The target is a Sel1 repeat protein from Piscirickettsiaceae.

Target sequence: MLALPLQTRASSLQAGVDAFADKDYAQAFKIFKHRSLQGDAIAQFGLAKMYRQGLGMPTDFSKALKWYQKAAQQNYAVAMSHLGEMYEQGLGVQANTETARNWYRMACSNRCSDGCRHLKRLDQTIGH

Starting nanobody, numbered sequentially along the chain: QVQLQESGGGLVQAGGSLRLSCAASGRTFIIGIMGWFRQAPGKEREFVAAIQLLEGDTKYVDSVKGRFTISRDNSKNTVYLEMNSLKPEDTAVYYCGADQSDESPLDDPENYDYWGQGTQVTVSS

Predicted structure:
Amino acid sequence: MLALPLQTRASSLQAGVDAFADKDYAQAFKIFKHRSLQGDAIAQFGLAKMYRQGLGMPTDFSKALKWYQKAAQQNYAVAMSHLGEMYEQGLGVQANTETARNWYRMACSNRCSDGCRHLKRLDQTIGH
Amino acid sequence: QVQLQESGGGLVQAGGSLRLSCAASGRTFIIGIMGWFRQAPGKEREFVAAIQLLEGDTKYVDSVKGRFTISRDNSKNTVYLEMNSLKPEDTAVYYCGADQSDESPLDDPENYDYWGQGTQVTVSS
């Protein structure tokens, strides 16, 4: 049976990352949204980052939380660290330092240096 | 398991050029950082250049600015270091580092969880 290479560069995850790096956020959003709906954890992270930072659209913390959570459920450690930041700062969710610490710990345990750095910072934070 | 493989080192005359490659296997680092560090005999490992893989932001140590260029090809899971106008003081073992991070400082080797075995660059007078 004939097998054809069906990968298109316009819809690939790499094309989304390249568009993002070129600051073509309209194209990055299109690709990341399409692949996020297919369960691609890296695209879900990219989409969440765009919503959190308002890249090519207004900031939307609720959508950022949703897509970071989906990526984190697939053990994407960078998304866990970003969830920690959102809970620490109360972005789209009630601020909760212990929830933030748990997300940072999980990211660190999954070999993401962001999580380890945030966890260390939290452990050294001076309270008032 | 992630493995990093450097290539492209060698012997070159001062003023010459080399291109180093670092290919990652076992995982695609589409979100993360990759960078180059170097270690001359008897010295500590020194930051050279790094790139943030998603956003494309780069950082260089001052002594290589204008001479070295880091770039990436995410489709090949590879970063490159184009080294021009090489000087004898650039002689070192060059190591590739990588980490799955979005916000960590690029120039701190403690932020890199994965390391290659190194490739020798020797610049003769």

All structures and binding outcomes described here were computed, not measured.

## Candidate 1: Gln100His+Ser101Asp

In the binder's CDR3, Gln100 grazed target residues 76–78 and 110–113, while Ser101 lay lightly against target Val78, Ser113 and Asp114. Replacing them with histidine and aspartate gave a far poorer predicted binder than the starting design, which remained the incumbent. No reliable binding pose emerged. The added carboxylate may have been repelled by target Asp114, though either mutation could have been responsible.

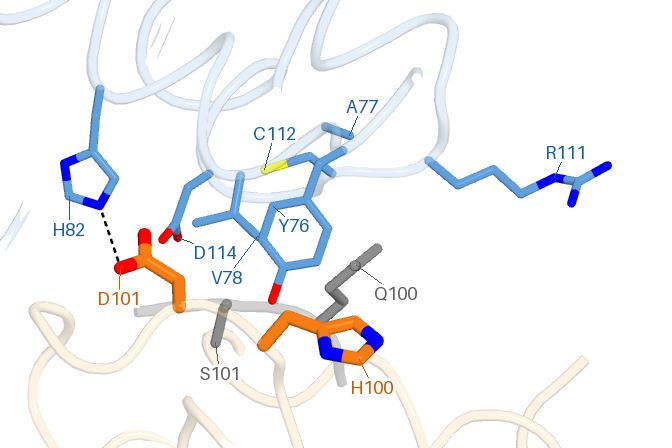
Gln100His+Ser101Asp near target Val78, Arg111 and Asp114, with old side chains in gray, new ones in orange and target residues in blue. Dashes in these pictures mark polar contacts in a single prediction; the text counts only contacts that most of the models share.

## Candidate 2: Gln100Leu

Binder Gln100, loosely placed near target Val78 and Cys112, was changed on its own to leucine. This candidate scored far below the incumbent and was dropped. It could not be placed on the target with confidence, so no contacts explain the result. In this sequence context, a hydrophobic side chain was no substitute for the polar amide.

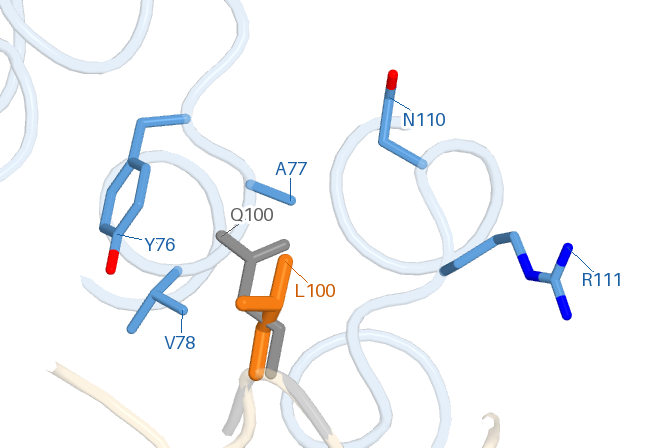
Gln100Leu beside target Tyr76, Ala77, Val78 and Arg111.

## Candidate 3: Pro105Gly

Pro105 in CDR3 rested against target Arg117. Mutating it to glycine was predicted to diminish binding sharply, and the proline stayed. The bound arrangement became uncertain. Proline restricts the backbone whereas glycine frees it, so the loop may have lost the shape that presented its neighboring side chains to the target.

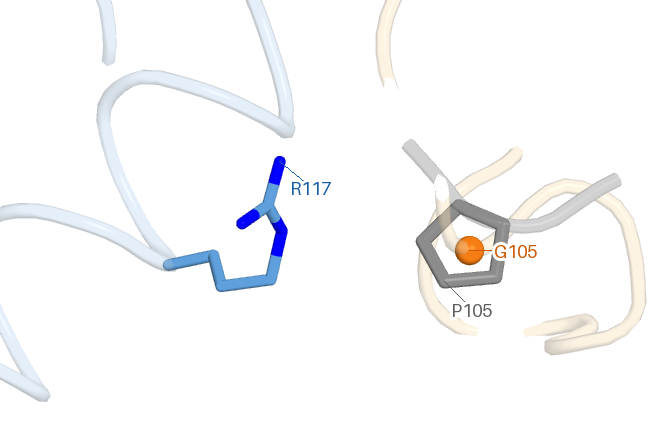
Pro105Gly next to target Arg117.

## Candidate 4: Ile30Leu+Tyr114Ile

Ile30 in CDR1 sat on a hydrophobic patch formed by target Leu13, Val17 and Ile42, and Tyr114 in CDR3 leaned on target Arg111. With leucine and isoleucine in their places, the candidate ranked higher and became the incumbent.

Leu30 packed against target Leu13, Gln14 and Val17, while Ile114 made no lasting contact. Elsewhere, framework Asn74 gained a hydrogen bond to target Asp18, and binder Asp99 gained packing against target Ser113. Leucine, which branches farther from the backbone than isoleucine, may have fitted this helical surface better, but neither mutation was tested alone.

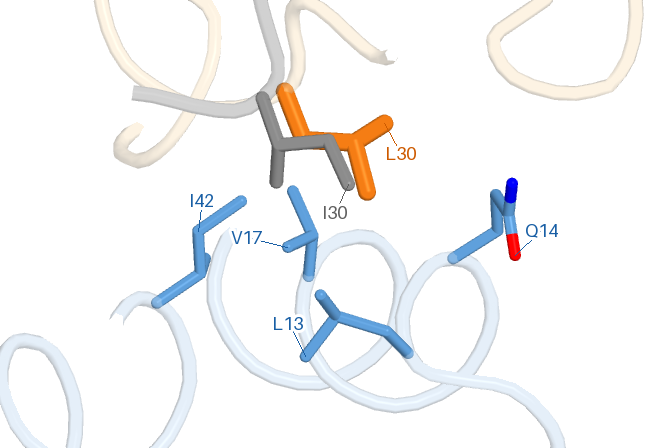
Ile30Leu among target Leu13, Gln14, Val17 and Ile42.

## Candidate 5: Asp99Tyr+Gln100Leu

Asp99 in CDR3 hydrogen-bonded to the side chain and backbone of target Ser113, and Gln100 brushed target Val78 and residues 111–113. Changing them to tyrosine and leucine was predicted to boost binding, and both mutations were carried forward.

Tyr99 only skimmed target Ser113, but Leu100 settled against target Val78, a natural hydrophobic pairing. Binder Ser101 gained a hydrogen bond to target Asp114, while some other CDR3 contacts lapsed, including that of Pro105 with target Arg117. Gln100Leu had scored very poorly in candidate 2, so its effect apparently depended on Tyr99, on the mutations inherited from candidate 4, or on both.

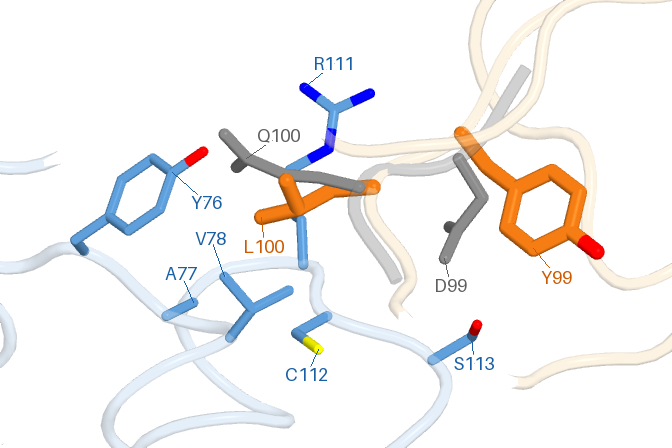
Asp99Tyr+Gln100Leu near target Val78, Cys112 and Ser113.

## Candidate 6: Ser101Asp+Asp113Gly

In CDR3, Ser101 hydrogen-bonded to target Asp114, and Asp113 formed a salt bridge with target Arg111. Substituting aspartate and glycine was predicted to destabilize the complex greatly, so the incumbent stood. No dependable pose was found. The pair probably set two negative charges side by side while depriving target Arg111 of its partner, although these costs could not be separated.

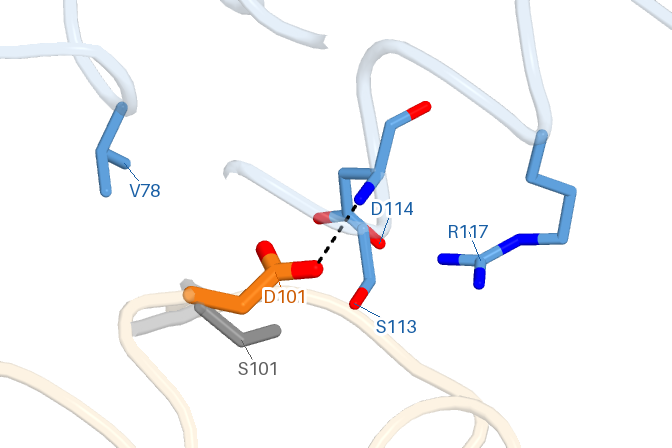
Ser101Asp with target Val78, Ser113, Asp114 and Arg117.

## Candidate 7: Leu30Met

Leu30 in CDR1, lying against target Leu13, Gln14 and Val17, was exchanged for methionine. The candidate ranked far lower and was set aside. Met30 touched the same target residues, so the contacts do not account for the drop. Possibly its flexible, unbranched chain filled the site less snugly.

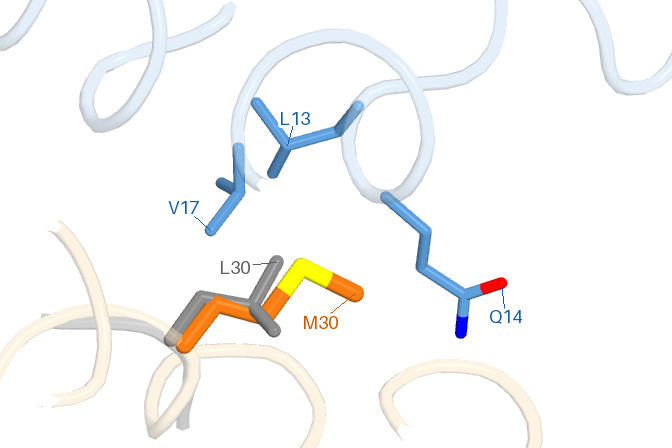
Leu30Met against target Leu13, Gln14 and Val17.

## Candidate 8: Asp102Lys+Glu103Lys

Asp102 in CDR3 nestled among target Phe45, Lys49 and His82, forming a salt bridge with that lysine and a hydrogen bond with the histidine. Its backbone also hydrogen-bonded to target Asp114. Binder Glu103 only grazed target Asp114 and Arg117.

Turning both acids into lysines produced a much poorer predicted binder, which was discarded. Its pose was unresolved. Charge reversal at position 102 would plausibly turn attraction to target Lys49 into repulsion, though Lys103 may also have contributed.

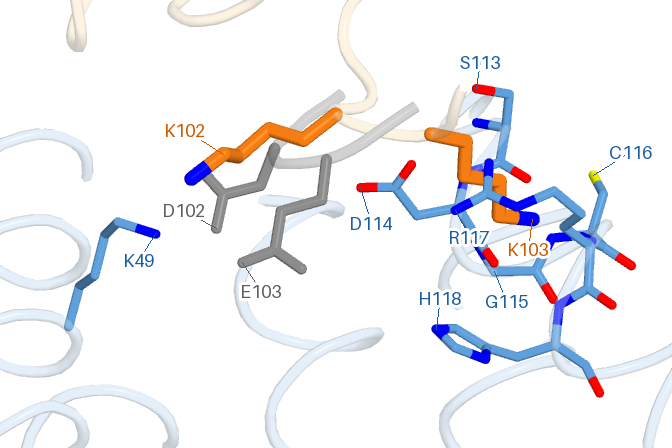
Asp102Lys+Glu103Lys laid onto the incumbent's pose, near target Lys49, Asp114, Arg117 and His118.

## Candidate 9: Glu55Trp+Asp102Asn

Glu55 in CDR2 lay against target Phe20 and Lys49 and, like binder Asp102, formed a salt bridge with that lysine. With tryptophan and asparagine replacing the two acids, the candidate scored far below the incumbent and was not kept. It had no trustworthy pose. Asparagine preserves aspartate's size but not its charge, so the loss of both salt bridges is a likely cause, perhaps compounded by tryptophan's bulk.

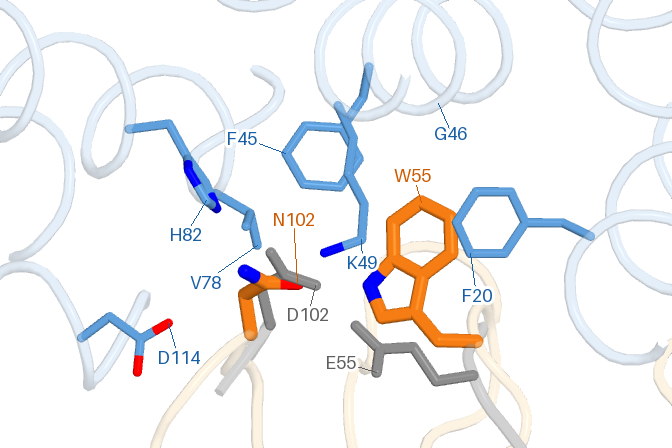
Glu55Trp+Asp102Asn near target Phe20, Phe45, Lys49 and His82.

## Candidate 10: Leu30Ile+Asp102Thr

Binder Leu30, on target Leu13, Gln14 and Val17, reverted to isoleucine, while binder Asp102, the partner of target Lys49 and His82, became threonine. Together these were predicted to diminish binding severely, leaving the incumbent in place. No convincing complex was modelled. Since isoleucine had allowed an interface in the starting design, suspicion falls more on the lost carboxylate.

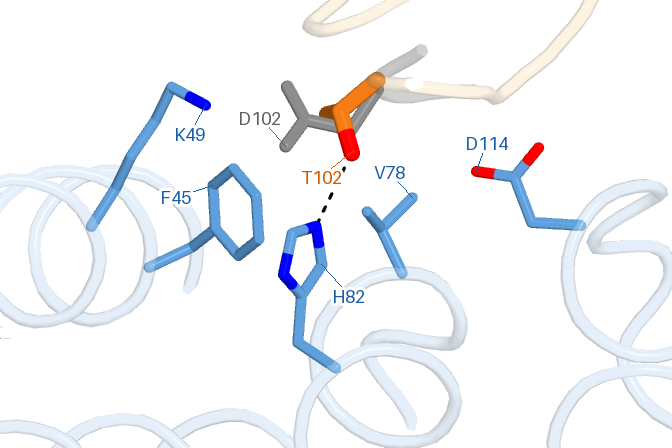
Asp102Thr surrounded by target Phe45, Lys49, Val78, His82 and Asp114.

## Candidate 11: Pro109Glu

Pro109 in CDR3 had no persistent contact with the target. The glutamate variant ranked about level with the incumbent and was not adopted. Glu109 also stayed clear of the target, which may explain the tolerance. A backbone hydrogen bond between binder Leu54 and target Ala21 disappeared at no evident cost.

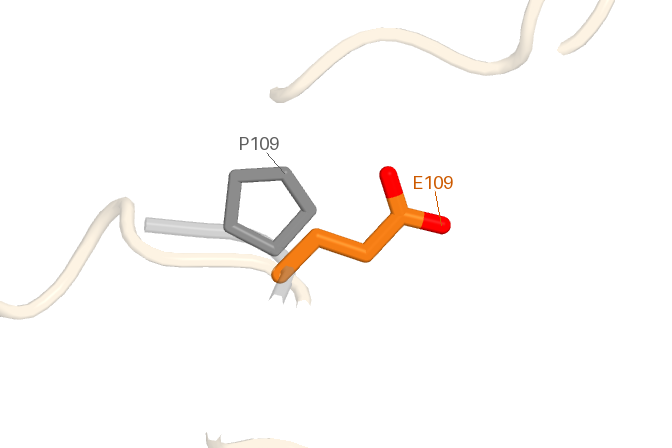
Pro109Glu, with no target residue close enough to be drawn.

## Candidate 12: Gly56Tyr+Leu100Ile

Gly56 in CDR2 just reached target Ala21, and Leu100 in CDR3 rested on target Val78. Introducing tyrosine and isoleucine made a poorer predicted binder, and neither was retained.

The pose shifted. Tyr56 hydrogen-bonded to target Gln14 and Asp18 and covered target Val17 and Ala21, while Ile100 engaged target residues 111–113. Other contacts formed too, but binder Leu30 left target Leu13 and Gln14, and binder Thr28 left target Ile42. The new contacts apparently did not make up for the displaced CDR1 packing.

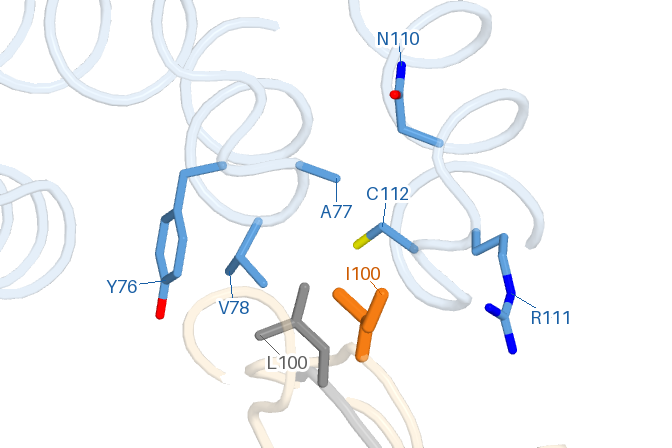
Leu100Ile near target Val78, Arg111 and Cys112.

## Candidate 13: Leu30Tyr+Asp102Phe

Aromatic residues replaced binder Leu30, which touched target Leu13, Gln14 and Val17, and binder Asp102, which bonded to target Lys49 and His82. The pair was predicted to destabilize the complex strongly and was rejected. No pose could be assigned reliably. Phenylalanine cannot reproduce aspartate's polar side-chain bonds, and either ring may have been too large for its site.

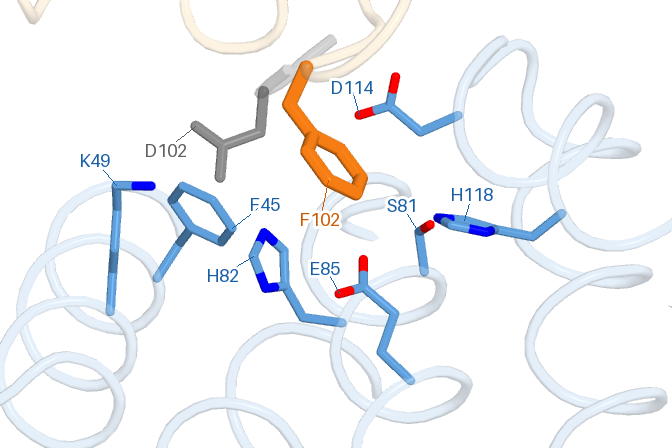
Asp102Phe laid onto the incumbent's pose, among target Phe45, Lys49, His82 and Asp114.

## Candidate 14: Gln52Arg

Gln52 in CDR2, which had no regular partner on the target, became arginine. This candidate scored above the incumbent and replaced it. Arg52 made no sustained target contact either. Binder Pro105 regained its packing against target Arg117, and binder Leu54 lost its backbone hydrogen bond to target Ala21. The contacts offer no direct explanation, though an effect on loop shape or overall charge is possible.

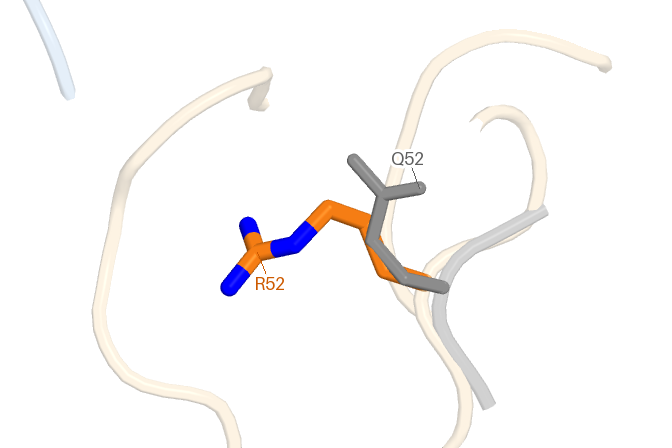
Gln52Arg, with no target residue near enough to be shown.

## Candidate 15: Leu54Phe+Asn111Lys

Leu54 in CDR2 fitted against target Val17, Phe20 and Lys49, and Asn111 in CDR3 touched target Ser113. With phenylalanine and lysine substituted, the candidate ranked lower, so the incumbent held.

Phe54 additionally reached target Phe32, Phe45 and Gly46, while Lys111 scarcely met target Ser113. Binder Glu103 gained a salt bridge to target Arg117, but binder Thr28, Leu30 and Pro105 each lost some packing. The larger ring may have unsettled the other loops, although the lysine could share the blame.

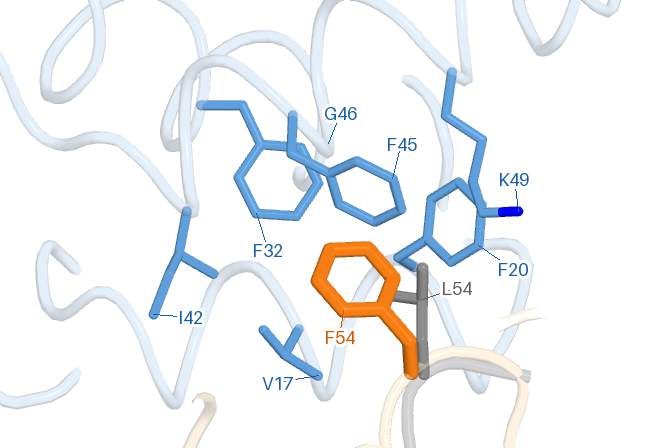
Leu54Phe among target Val17, Phe20, Phe32, Phe45 and Lys49.

## Candidate 16: Leu100Pro+Ser104Gly

In CDR3, Leu100 contacted target Val78 and Cys112, and Ser104 hydrogen-bonded to target Ser113 and Asp114. Changing them to proline and glycine was predicted to leave binding about the same, and the incumbent was kept.

Pro100 made only glancing contacts, while Gly104 preserved the backbone hydrogen bond to target Asp114. Binder Asp102 gained packing against target His82, and binder Asn111 traded its contact with target Ser113 for a hydrogen bond to target Arg117. These gains may have offset the losses.

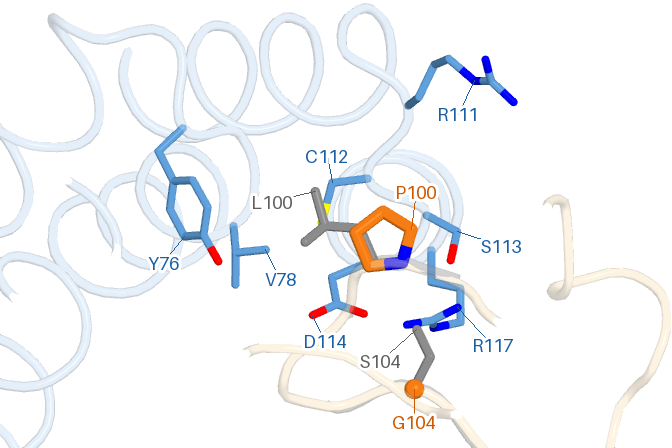
Leu100Pro+Ser104Gly near target Val78, Cys112, Ser113 and Asp114.

## The resulting design

The best design was candidate 14, carrying Ile30Leu+Gln52Arg+Asp99Tyr+Gln100Leu+Tyr114Ile. It was a far better predicted binder than the starting nanobody, with a confidently modelled interface.

Final sequence: QVQLQESGGGLVQAGGSLRLSCAASGRTFLIGIMGWFRQAPGKEREFVAAIRLLEGDTKYVDSVKGRFTISRDNSKNTVYLEMNSLKPEDTAVYYCGAYLSDESPLDDPENYDIWGQGTQVTVSS

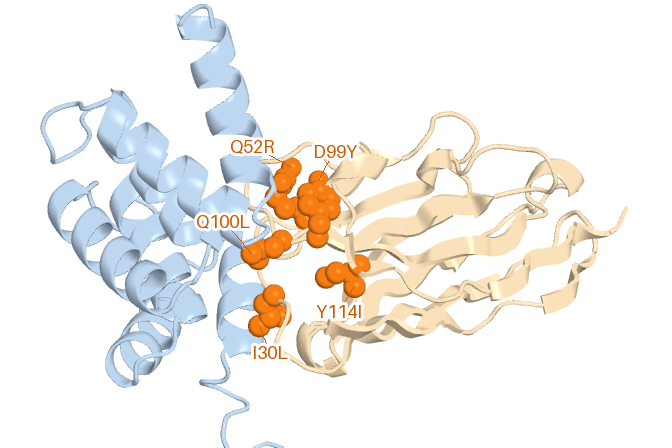
The whole final complex, with the target in pale blue, the binder in pale orange and the side chains that differ from the start as orange spheres.

Against the target's helical patch of Leu13, Val17, Phe20, Ile42 and Phe45, the predictions favored medium-sized aliphatic side chains, supplied by binder Leu30, Ile31 and Leu54. Methionine at binder position 30 ranked far lower, and every candidate with an aromatic residue at 30, 54 or 56 scored below its incumbent, though each carried a second mutation.

At the polar sites, the predictions favored keeping binder Glu55 and Asp102 beside target Lys49, with Asp102 also bonding to target His82. They likewise favored binder Asp113 opposite target Arg111, a neutral Ser101 beside target Asp114, and proline at binder position 105. Of these, only the proline was tested alone. Binder Tyr99 and Leu100 were favored as a pair, and Arg52 apparently helped indirectly. Glutamate at binder position 109 was tolerated, as were Pro100 and Gly104 together.

The changes to avoid, according to these predictions, were removing the acids that met target Lys49, adding an acid at binder position 101, loosening CDR3 at position 105, and gaining new contacts at the expense of CDR1's packing.